# A nanobody against a HicA family toxin

The target is a type II toxin-antitoxin system HicA family toxin from Hyphomicrobiales: MAGKVPLLEQMRRNPRADWTIDDIARLCTEHQIELETPSRGSHYKAISPHIAGHLTIPAARPIKTPYIRSLVMMIDVHLELRRQASLGD

The starting binder is a nanobody (VHH) of 119 residues: EVQLVESGGGLVQPGGSLRLSCAASGFTIDDYNMSWVRQAPGKGLEWVATITYSGKLTDYVDSVKGRFTISRDNAKKSLYLQMNSLRAEDTAVYYCARLPFGFNLFDYRGQGTLVTVSS

The two are predicted to dock like this:
């Protein structure tokens, strides 16, 4: 991982790449986002403990670009809220 | 009417343990991420721990990692905080909260339960 662009930044820079659900799962694990697996079909839910609600990601291949952009945005908000919570006051 | 009621606080020696409970009424906690926050005397609110509505993912402020465990029982509409290896700096009023969306933006908390860690 040394010298490589972080996965979040790769998705931010190129949301049109052929991202897979395994890429999304790895990103979610890296940033403490729960990824809820559907019982059937391909609709995953990304859940931050710091954000109300969830993001639904239809992961049937190919994963549509707007969902990659939304996931990046959600993680950006999650990281900022965690930073604020950890600073207190 | 939405209510959160914390309990389980008390006086404990350093190194001791306490288990805090939070009972919810007037809403279903099953749909909400839940948090513990605390307020030490003369200080502001500090986020302590958060758990997702599924119970599968938790997060903690660094100062309590490895010592505190947040958990929930959705059937009992209850939230818990197991506190081990308590330190004097853990002395505070502890509140459960329905998601602290931002430090100043959580929409409900209870009246709190006092934890005093003193030799």
């Amino acid at each position: 991982m040394a010298g490589k662009v972080p996965l979040l930044e790769q998705m931010r820079r190129n949301p049109r790449a052929d991202w897979t659900i395994d890429d999304i799962a790895r990103l979610c694990t890296e940033h403490q986002i729960e990824l809820e697996t559907p019982s059937r079909g391909s609709h995953y839910k990304a859940i931050s403990p710091h954000i109300a609600g969830h993001l639904t990601i239809p992961a049937a291949r190919p994963i549509k670009t707007p969902y990659i952009r939304s996931l990046v945005m959600m993680i950006d908000v999650h990281l900022e809220l965690r930073r604020q919570a950890s600073l207190g006051d | 009417e939405v209510q959160l009621v914390e309990s389980g606080g008390g006086l404990v020696q350093p190194g001791g343990s306490l288990r805090l409970s939070c009972a919810a009424s007037g809403f279903t906690i099953d749909d909400y991420n839940m948090s513990w926050v605390r307020q030490a005397p003369g200080k502001g609110l500090e986020w302590v721990a958060t758990i997702t509505y599924s119970g599968k993912l938790t997060d903690y402020v660094d100062s309590v990692k490895g010592r505190f465990t947040i958990s929930r029982d959705n059937a009992k509409k209850s939230l818990y905080l197991q506190m081990n290896s308590l330190r004097a700096e853990d002395t505070a009023v502890y509140y459960c909260a329905r998601l602290p969306f931002g430090f100043n933006l959580f929409d409900y908390r209870g009246q709190g339960t006092l934890v005093t860690v003193s030799s």

The site centres on a target loop running from S48 to H54. It also takes in strand residues E34 and I47, the nearby Q32 and I33, and a helix bearing L81, R82 and A85. The nanobody meets this surface with all three CDRs and part of its framework. Residues are numbered sequentially along each chain, not by an antibody scheme. All structures and binding changes described here are computed predictions, not observations.

Each design is made from the best one so far, called the reference, and is compared with it.

## 1. T50→I and K56→H

Consider T50→I with K56→H, a pair predicted to worsen binding greatly. In the reference, these CDR2 residues rest on target P49 and E34, respectively. The variant cannot be placed reliably on the target, so its contacts are unknown. Isoleucine may crowd the proline, and histidine gives up a dependable positive charge beside the glutamate, but the two effects cannot be separated. The starting design remains the reference.

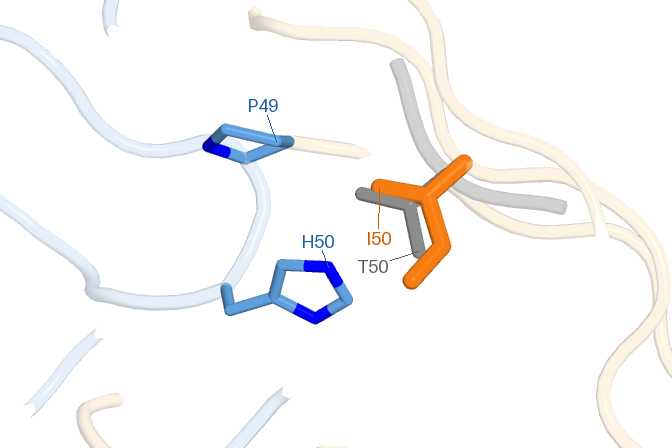
T50→I is shown with target P49 and H50, with the old side chain gray, the new one orange and target residues blue, as in all close-ups. Each close-up shows one of several predicted models, with close polar atoms joined by dashes; the text counts only contacts that most of the models share.

## 2. T58→A

Under T58→A, predicted binding is far better. The CDR2 threonine has no lasting contact with the target, and alanine only grazes target Q32. Elsewhere, binder N33 gains a hydrogen bond to the backbone of target P49, while binder L99 loses its packing against target I51. The benefit may therefore be indirect, with the smaller side chain letting its neighbours settle differently against the target loop. This design becomes the reference.

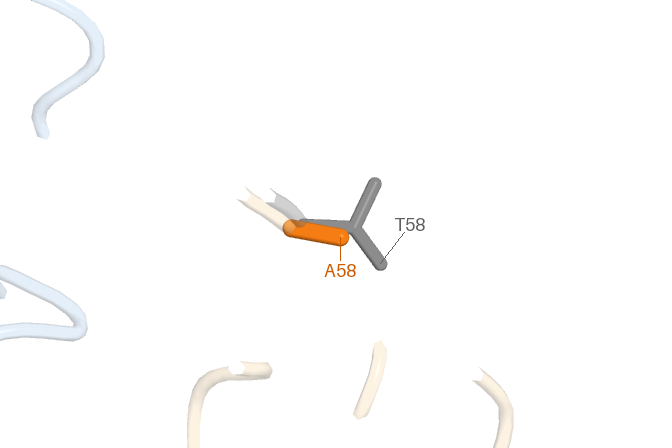
T58→A is shown, with no target residue near enough to be drawn.

## 3. L57→F and F101→K

Modelling L57→F with F101→K suggests much poorer binding. In CDR2, L57 lies against target Q32, I33, E34 and P49, while F101 in CDR3 meets target H50 and L81. No dependable bound structure emerges for the variant. One swap puts a rigid ring in a closely surrounded position and the other replaces a nonpolar contact with a charge, so either could be responsible. Neither is kept.

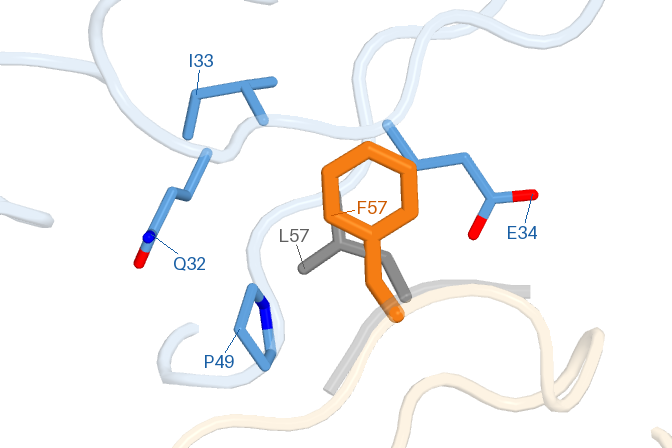
L57→F is shown with target Q32, I33, E34 and P49.

## 4. Y53→W

Consider Y53→W, which is expected to weaken binding. At this CDR2 position, both tyrosine and tryptophan lean on target I47, so the contacts do not explain the loss. The larger ring system finds no additional partner, and the reference keeps its tyrosine.

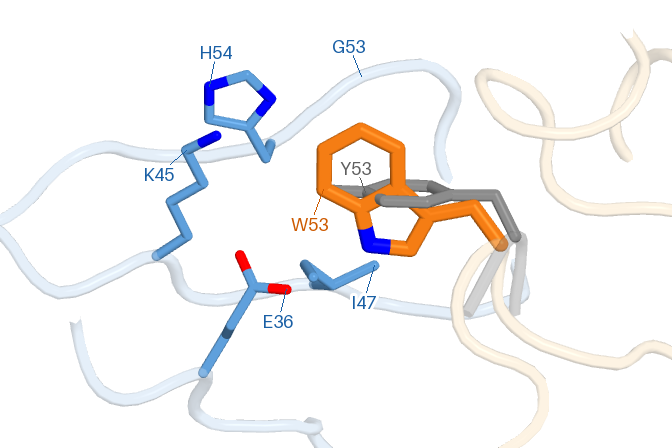
Y53→W is shown with target E36, K45, I47, G53 and H54.

## 5. N33→G and T52→N

Under N33→G and T52→N, computed binding is far worse. N33, in CDR1, hydrogen-bonds to the target backbone at S48, P49 and I51. T52, in CDR2, hydrogen-bonds to target E34 and sits against I47 and P49.

The variant's placement is uncertain, but glycine has no side chain with which to replace the amide's bonds, and asparagine offers a different shape and reach from threonine. Either change could loosen the hold around target P49. Both are discarded.

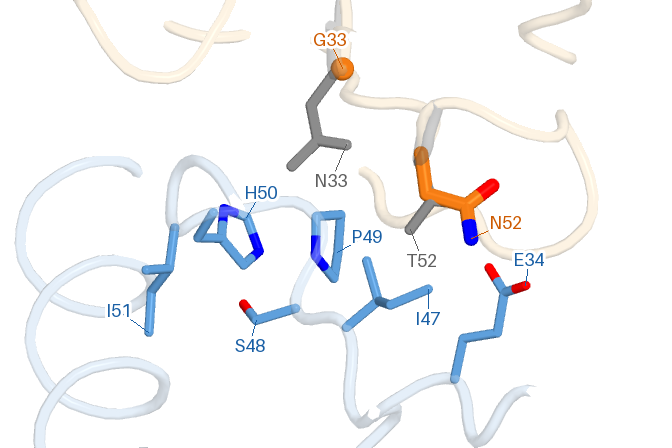
N33→G and T52→N are shown with target E34 and I47 through I51, with the variant laid onto the earlier design's pose.

## 6. L57→F

Modelling L57→F alone suggests much poorer binding. Phenylalanine still reaches target Q32, E34 and P49, but loses leucine's contact with I33. Both side chains are hydrophobic, which points to shape as the difficulty: a flat ring may not follow this surface as a branched chain does. This swap is thus enough to cause a large predicted loss, although the effect of F101→K in design 3 remains unknown. Leucine stays.

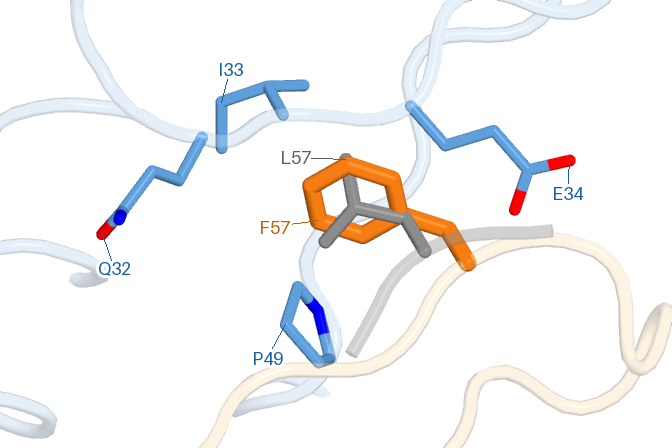
L57→F is shown beside target Q32, I33, E34 and P49.

## 7. L57→H

Consider L57→H, which is predicted to weaken binding sharply. No trustworthy arrangement of the complex is found to compare with leucine's fit against target Q32, I33, E34 and P49. Histidine might seem a natural partner for glutamine and glutamate, but those residues also offer methylene groups for nonpolar packing. A smaller, more polar ring appears to be no remedy, and the reference is unchanged.

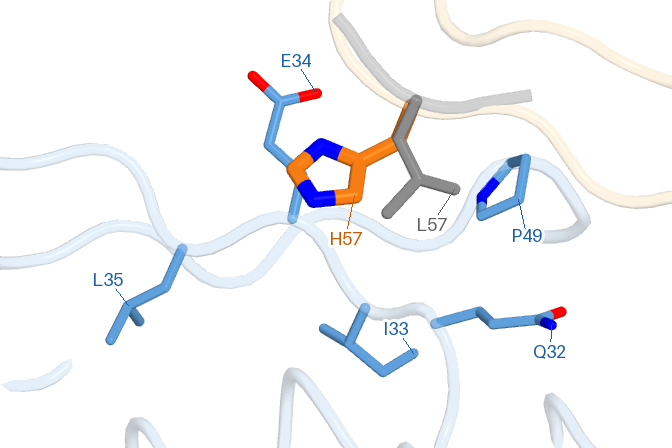
L57→H is shown with target Q32, I33, E34, L35 and P49.

## 8. D59→E and P100→M

Under D59→E and P100→M, modelled binding is far worse. D59, in CDR2, forms a hydrogen bond with target H50 and a salt bridge with target R82, lying close against both. P100, in CDR3, only brushes target P49. The variant has no reliable bound position. Lengthening the acid could disturb its polar contacts, and removing proline could loosen CDR3, but this design cannot distinguish the two. Both swaps are dropped.

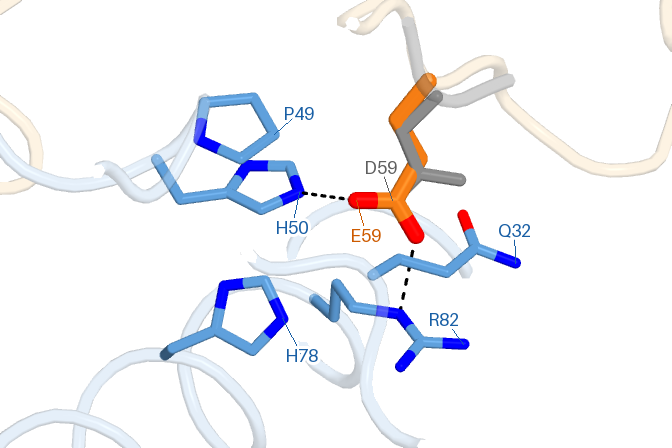
D59→E is shown with target Q32, P49, H50, H78 and R82.

## 9. D59→T

Modelling D59→T points to a large loss of binding. Threonine can form hydrogen bonds, but being neutral it cannot reproduce aspartate's salt bridge with target R82. Its branched shape may also fit poorly beside target H50. These reasons are inferences, since the new complex is too uncertain to inspect. The reference retains D59.

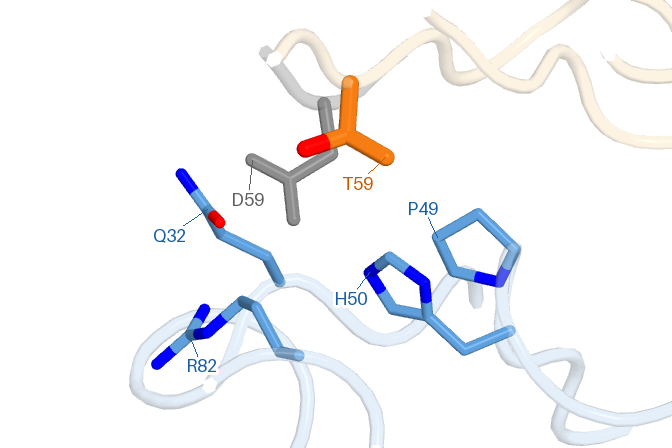
D59→T is shown with target Q32, P49, H50 and R82.

## 10. D59→S

Consider D59→S, which is expected to worsen binding greatly. Again there is no credible structure to show what becomes of the links to target H50 and R82. Serine is small and unbranched, so threonine's branching is unlikely to be the whole explanation for the previous result. A hydroxyl seems unable to stand in for aspartate's carboxylate, and the swap is set aside.

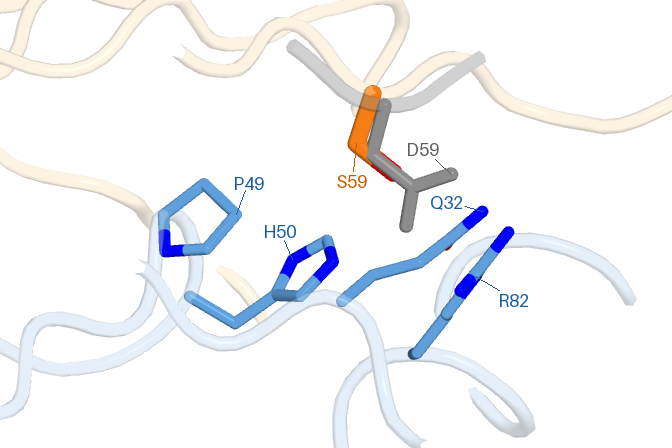
D59→S is shown with target Q32, P49, H50 and R82.

## 11. S54→T

Under S54→T, predicted binding is better. The CDR2 serine hydrogen-bonds to target E34, and threonine preserves that bond while also packing against the glutamate. The added methyl group probably accounts for the gain, enlarging the contact without sacrificing the hydroxyl. This design, carrying A58 and T54, becomes the reference.

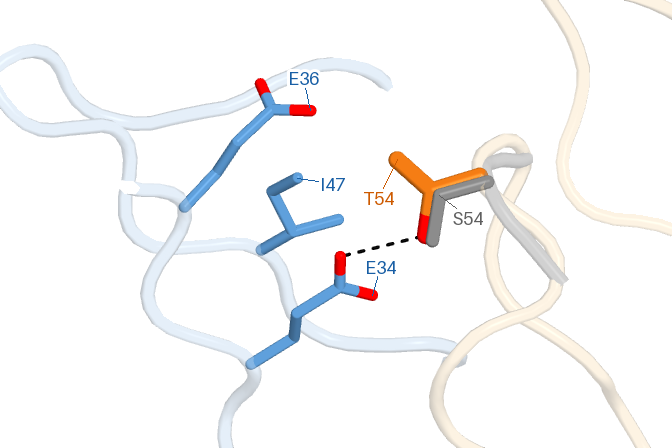
S54→T is shown with target E34, E36 and I47.

## 12. D59→E

Modelling D59→E on its own suggests much poorer binding. Glutamate keeps the negative charge and adds just one methylene, yet the variant cannot be positioned with confidence. Together with the threonine and serine results, this implies that target H50 and R82 call for a carboxylate at aspartate's particular reach. The swap is not carried forward.

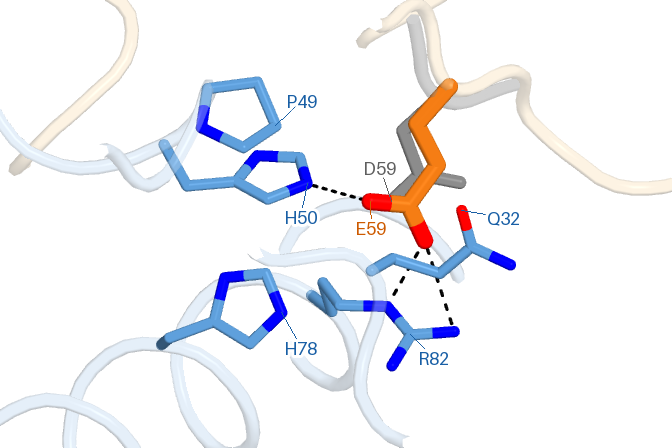
D59→E is shown beside target Q32, P49, H50, H78 and R82.

## 13. L57→Y

Consider L57→Y, for which computed binding falls steeply. Tyrosine keeps the contacts with target Q32 and E34 but loses those with I33 and P49. Although larger than leucine, it engages less of the patch, which again suggests that a ring is a poor match for this surface. Leucine is retained.

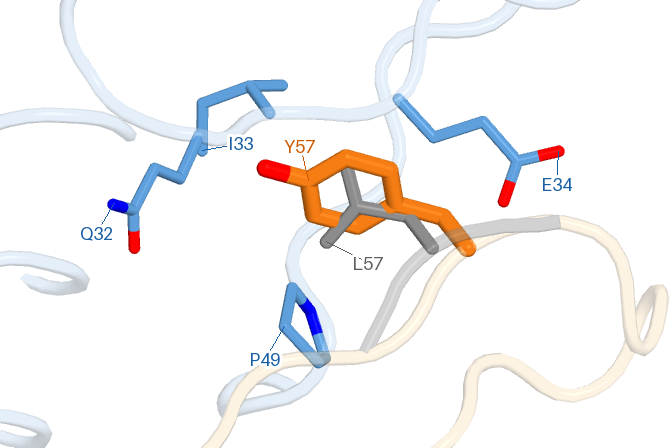
L57→Y is shown with target Q32, I33, E34 and P49.

## 14. F103→Q and N104→G

Under F103→Q and N104→G, both in CDR3, binding is predicted to improve. F103 rests on target A85, whereas glutamine makes only glancing contact with target H50, A52 and L81. Binder position 104 has no persistent contact before or after. Nearby, binder P100 gains packing against target H50.

Glycine's backbone freedom or the removal of the bulky ring may let CDR3 lie differently, but neither swap can be credited alone. Both join A58 and T54 in the new reference.

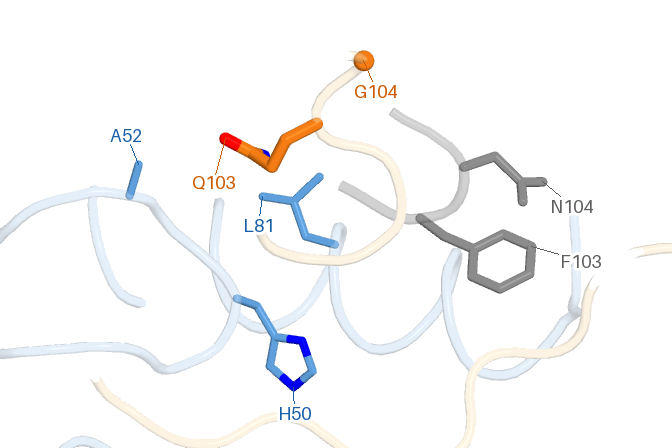
F103→Q and N104→G are shown with target H50, A52 and L81, with the old binder laid onto the new pose.

## 15. F101→W

Modelling F101→W suggests essentially unchanged binding. In the current reference, F101 lies against A85 on the target helix, and tryptophan does the same. This CDR3 position seems to have room for a larger aromatic group without rewarding the extra surface. The reference keeps phenylalanine.

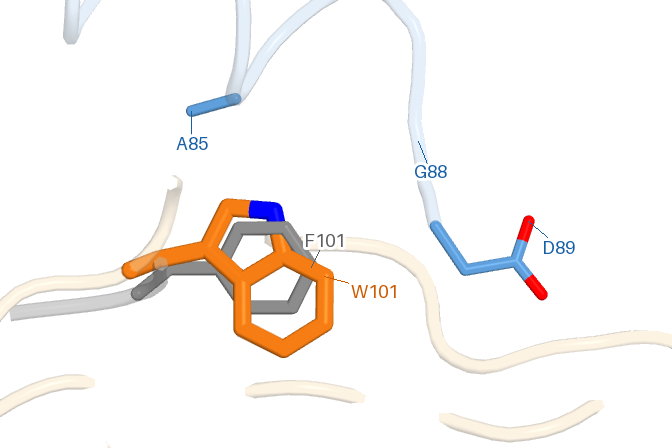
F101→W is shown with target A85, G88 and D89.

## 16. T50→G and D59→T

Consider T50→G with D59→T, a combination predicted to bind far worse. Glycine removes the side chain that meets target P49, and threonine removes the carboxylate that engages target H50 and R82. The resulting complex is too uncertain to yield contacts. Since D59→T was already very costly alone, this design says little about glycine at binder position 50. Neither swap is adopted.

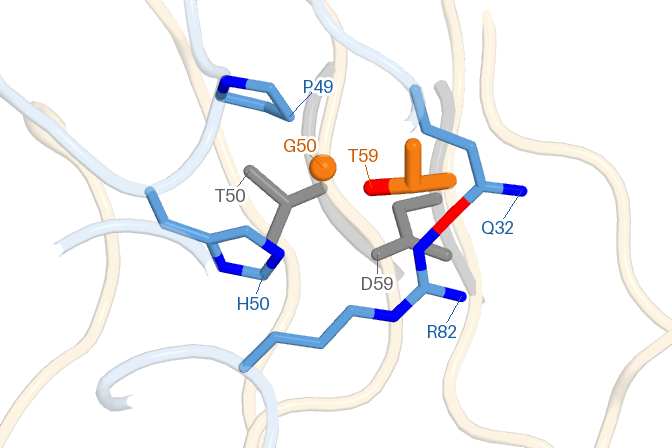
D59→T and T50→G are shown with target Q32, P49, H50 and R82.

## 17. L57→V

Under L57→V, modelled binding is worse. Valine touches target Q32 and E34 but no longer I33 or P49. It shares leucine's branched, aliphatic character, which may be why the penalty is milder than for the rings, but it appears too short to span the patch. The reference stands.

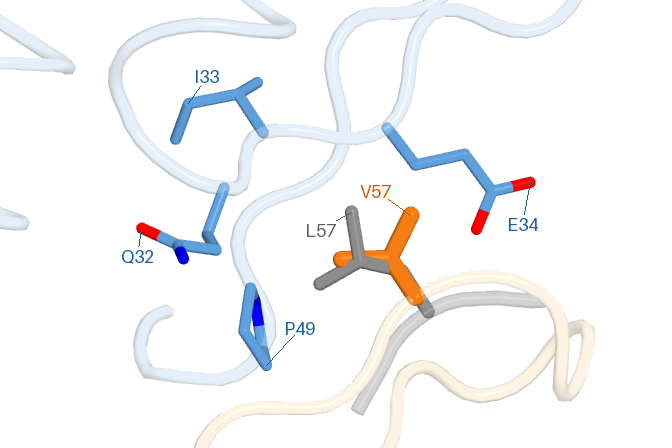
L57→V is shown with target Q32, I33, E34 and P49.

## 18. L57→W

Modelling L57→W suggests much weaker binding. Tryptophan holds on to target Q32 and E34 while giving up I33 and P49, and the changes spread across the interface. Binder D62 loses a salt bridge with target R82, and binder P100 and F101 part from target H50 and A85, respectively. New contacts, from binder L99 to target H50 and from binder F101 to target A52, apparently do not compensate. The bulky ring may shift how the whole nanobody sits, and the swap is not kept.

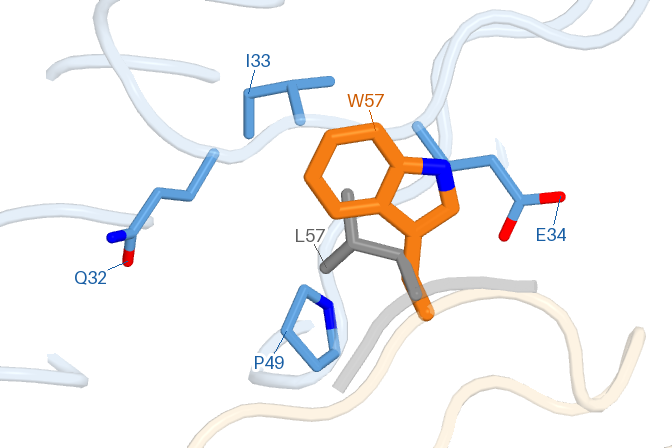
L57→W is shown with target Q32, I33, E34 and P49.

## The final design

The best design overall is design 14, which carries S54→T, T58→A, F103→Q and N104→G. It is predicted to bind far better than the starting nanobody, and its interface is modelled with confidence.

Its sequence is: EVQLVESGGGLVQPGGSLRLSCAASGFTIDDYNMSWVRQAPGKGLEWVATITYTGKLADYVDSVKGRFTISRDNAKKSLYLQMNSLRAEDTAVYYCARLPFGQGLFDYRGQGTLVTVSS

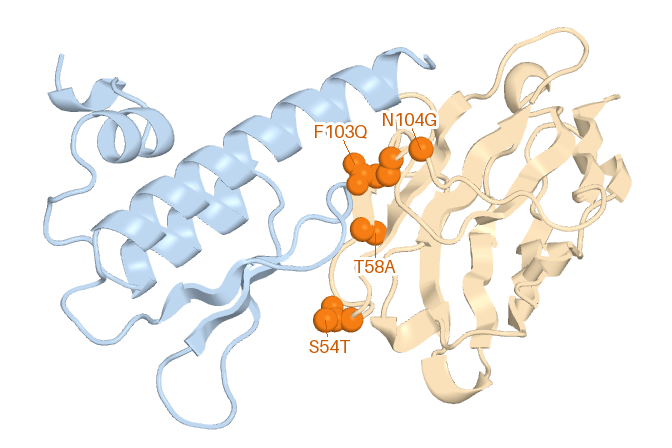
The final complex is shown with the target pale blue, the binder pale orange and the side chains that differ from the start as orange spheres.

## What this target wants from a binder

The predictions favor a closely fitted CDR2, above all at binder positions 57 and 59. Leucine at 57 spans target Q32, I33, E34 and P49, and every replacement with a readable structure loses the I33 contact. Aspartate at 59 appears to supply both the charge and the length suited to target H50 and R82. Around target E34, the favored design uses the small hydroxyl side chains of T52 and T54, with threonine preferred to serine at 54.

Other binder residues complete the modelled interface. N33 hydrogen-bonds to the target loop's backbone and T50 rests on target P49, though these two, like T52, were changed only in paired swaps. Y53 meets target I47 and, in the final structure, hydrogen-bonds to target H54. In the untested framework, W47 lies against target H50 and A85, while D62 and the backbone of Y60 engage target R82.

The predictions also favor changes at binder positions with little direct contact: alanine at 58, and glutamine at 103 together with glycine at 104. Position 101 accepts phenylalanine or tryptophan about equally. The swaps to avoid are rings or the shorter valine at 57, neutral hydroxyl residues or the longer glutamate at 59, and tryptophan at 53. Where a side chain already fits several target residues at once, even a chemically conservative replacement can carry a large predicted cost.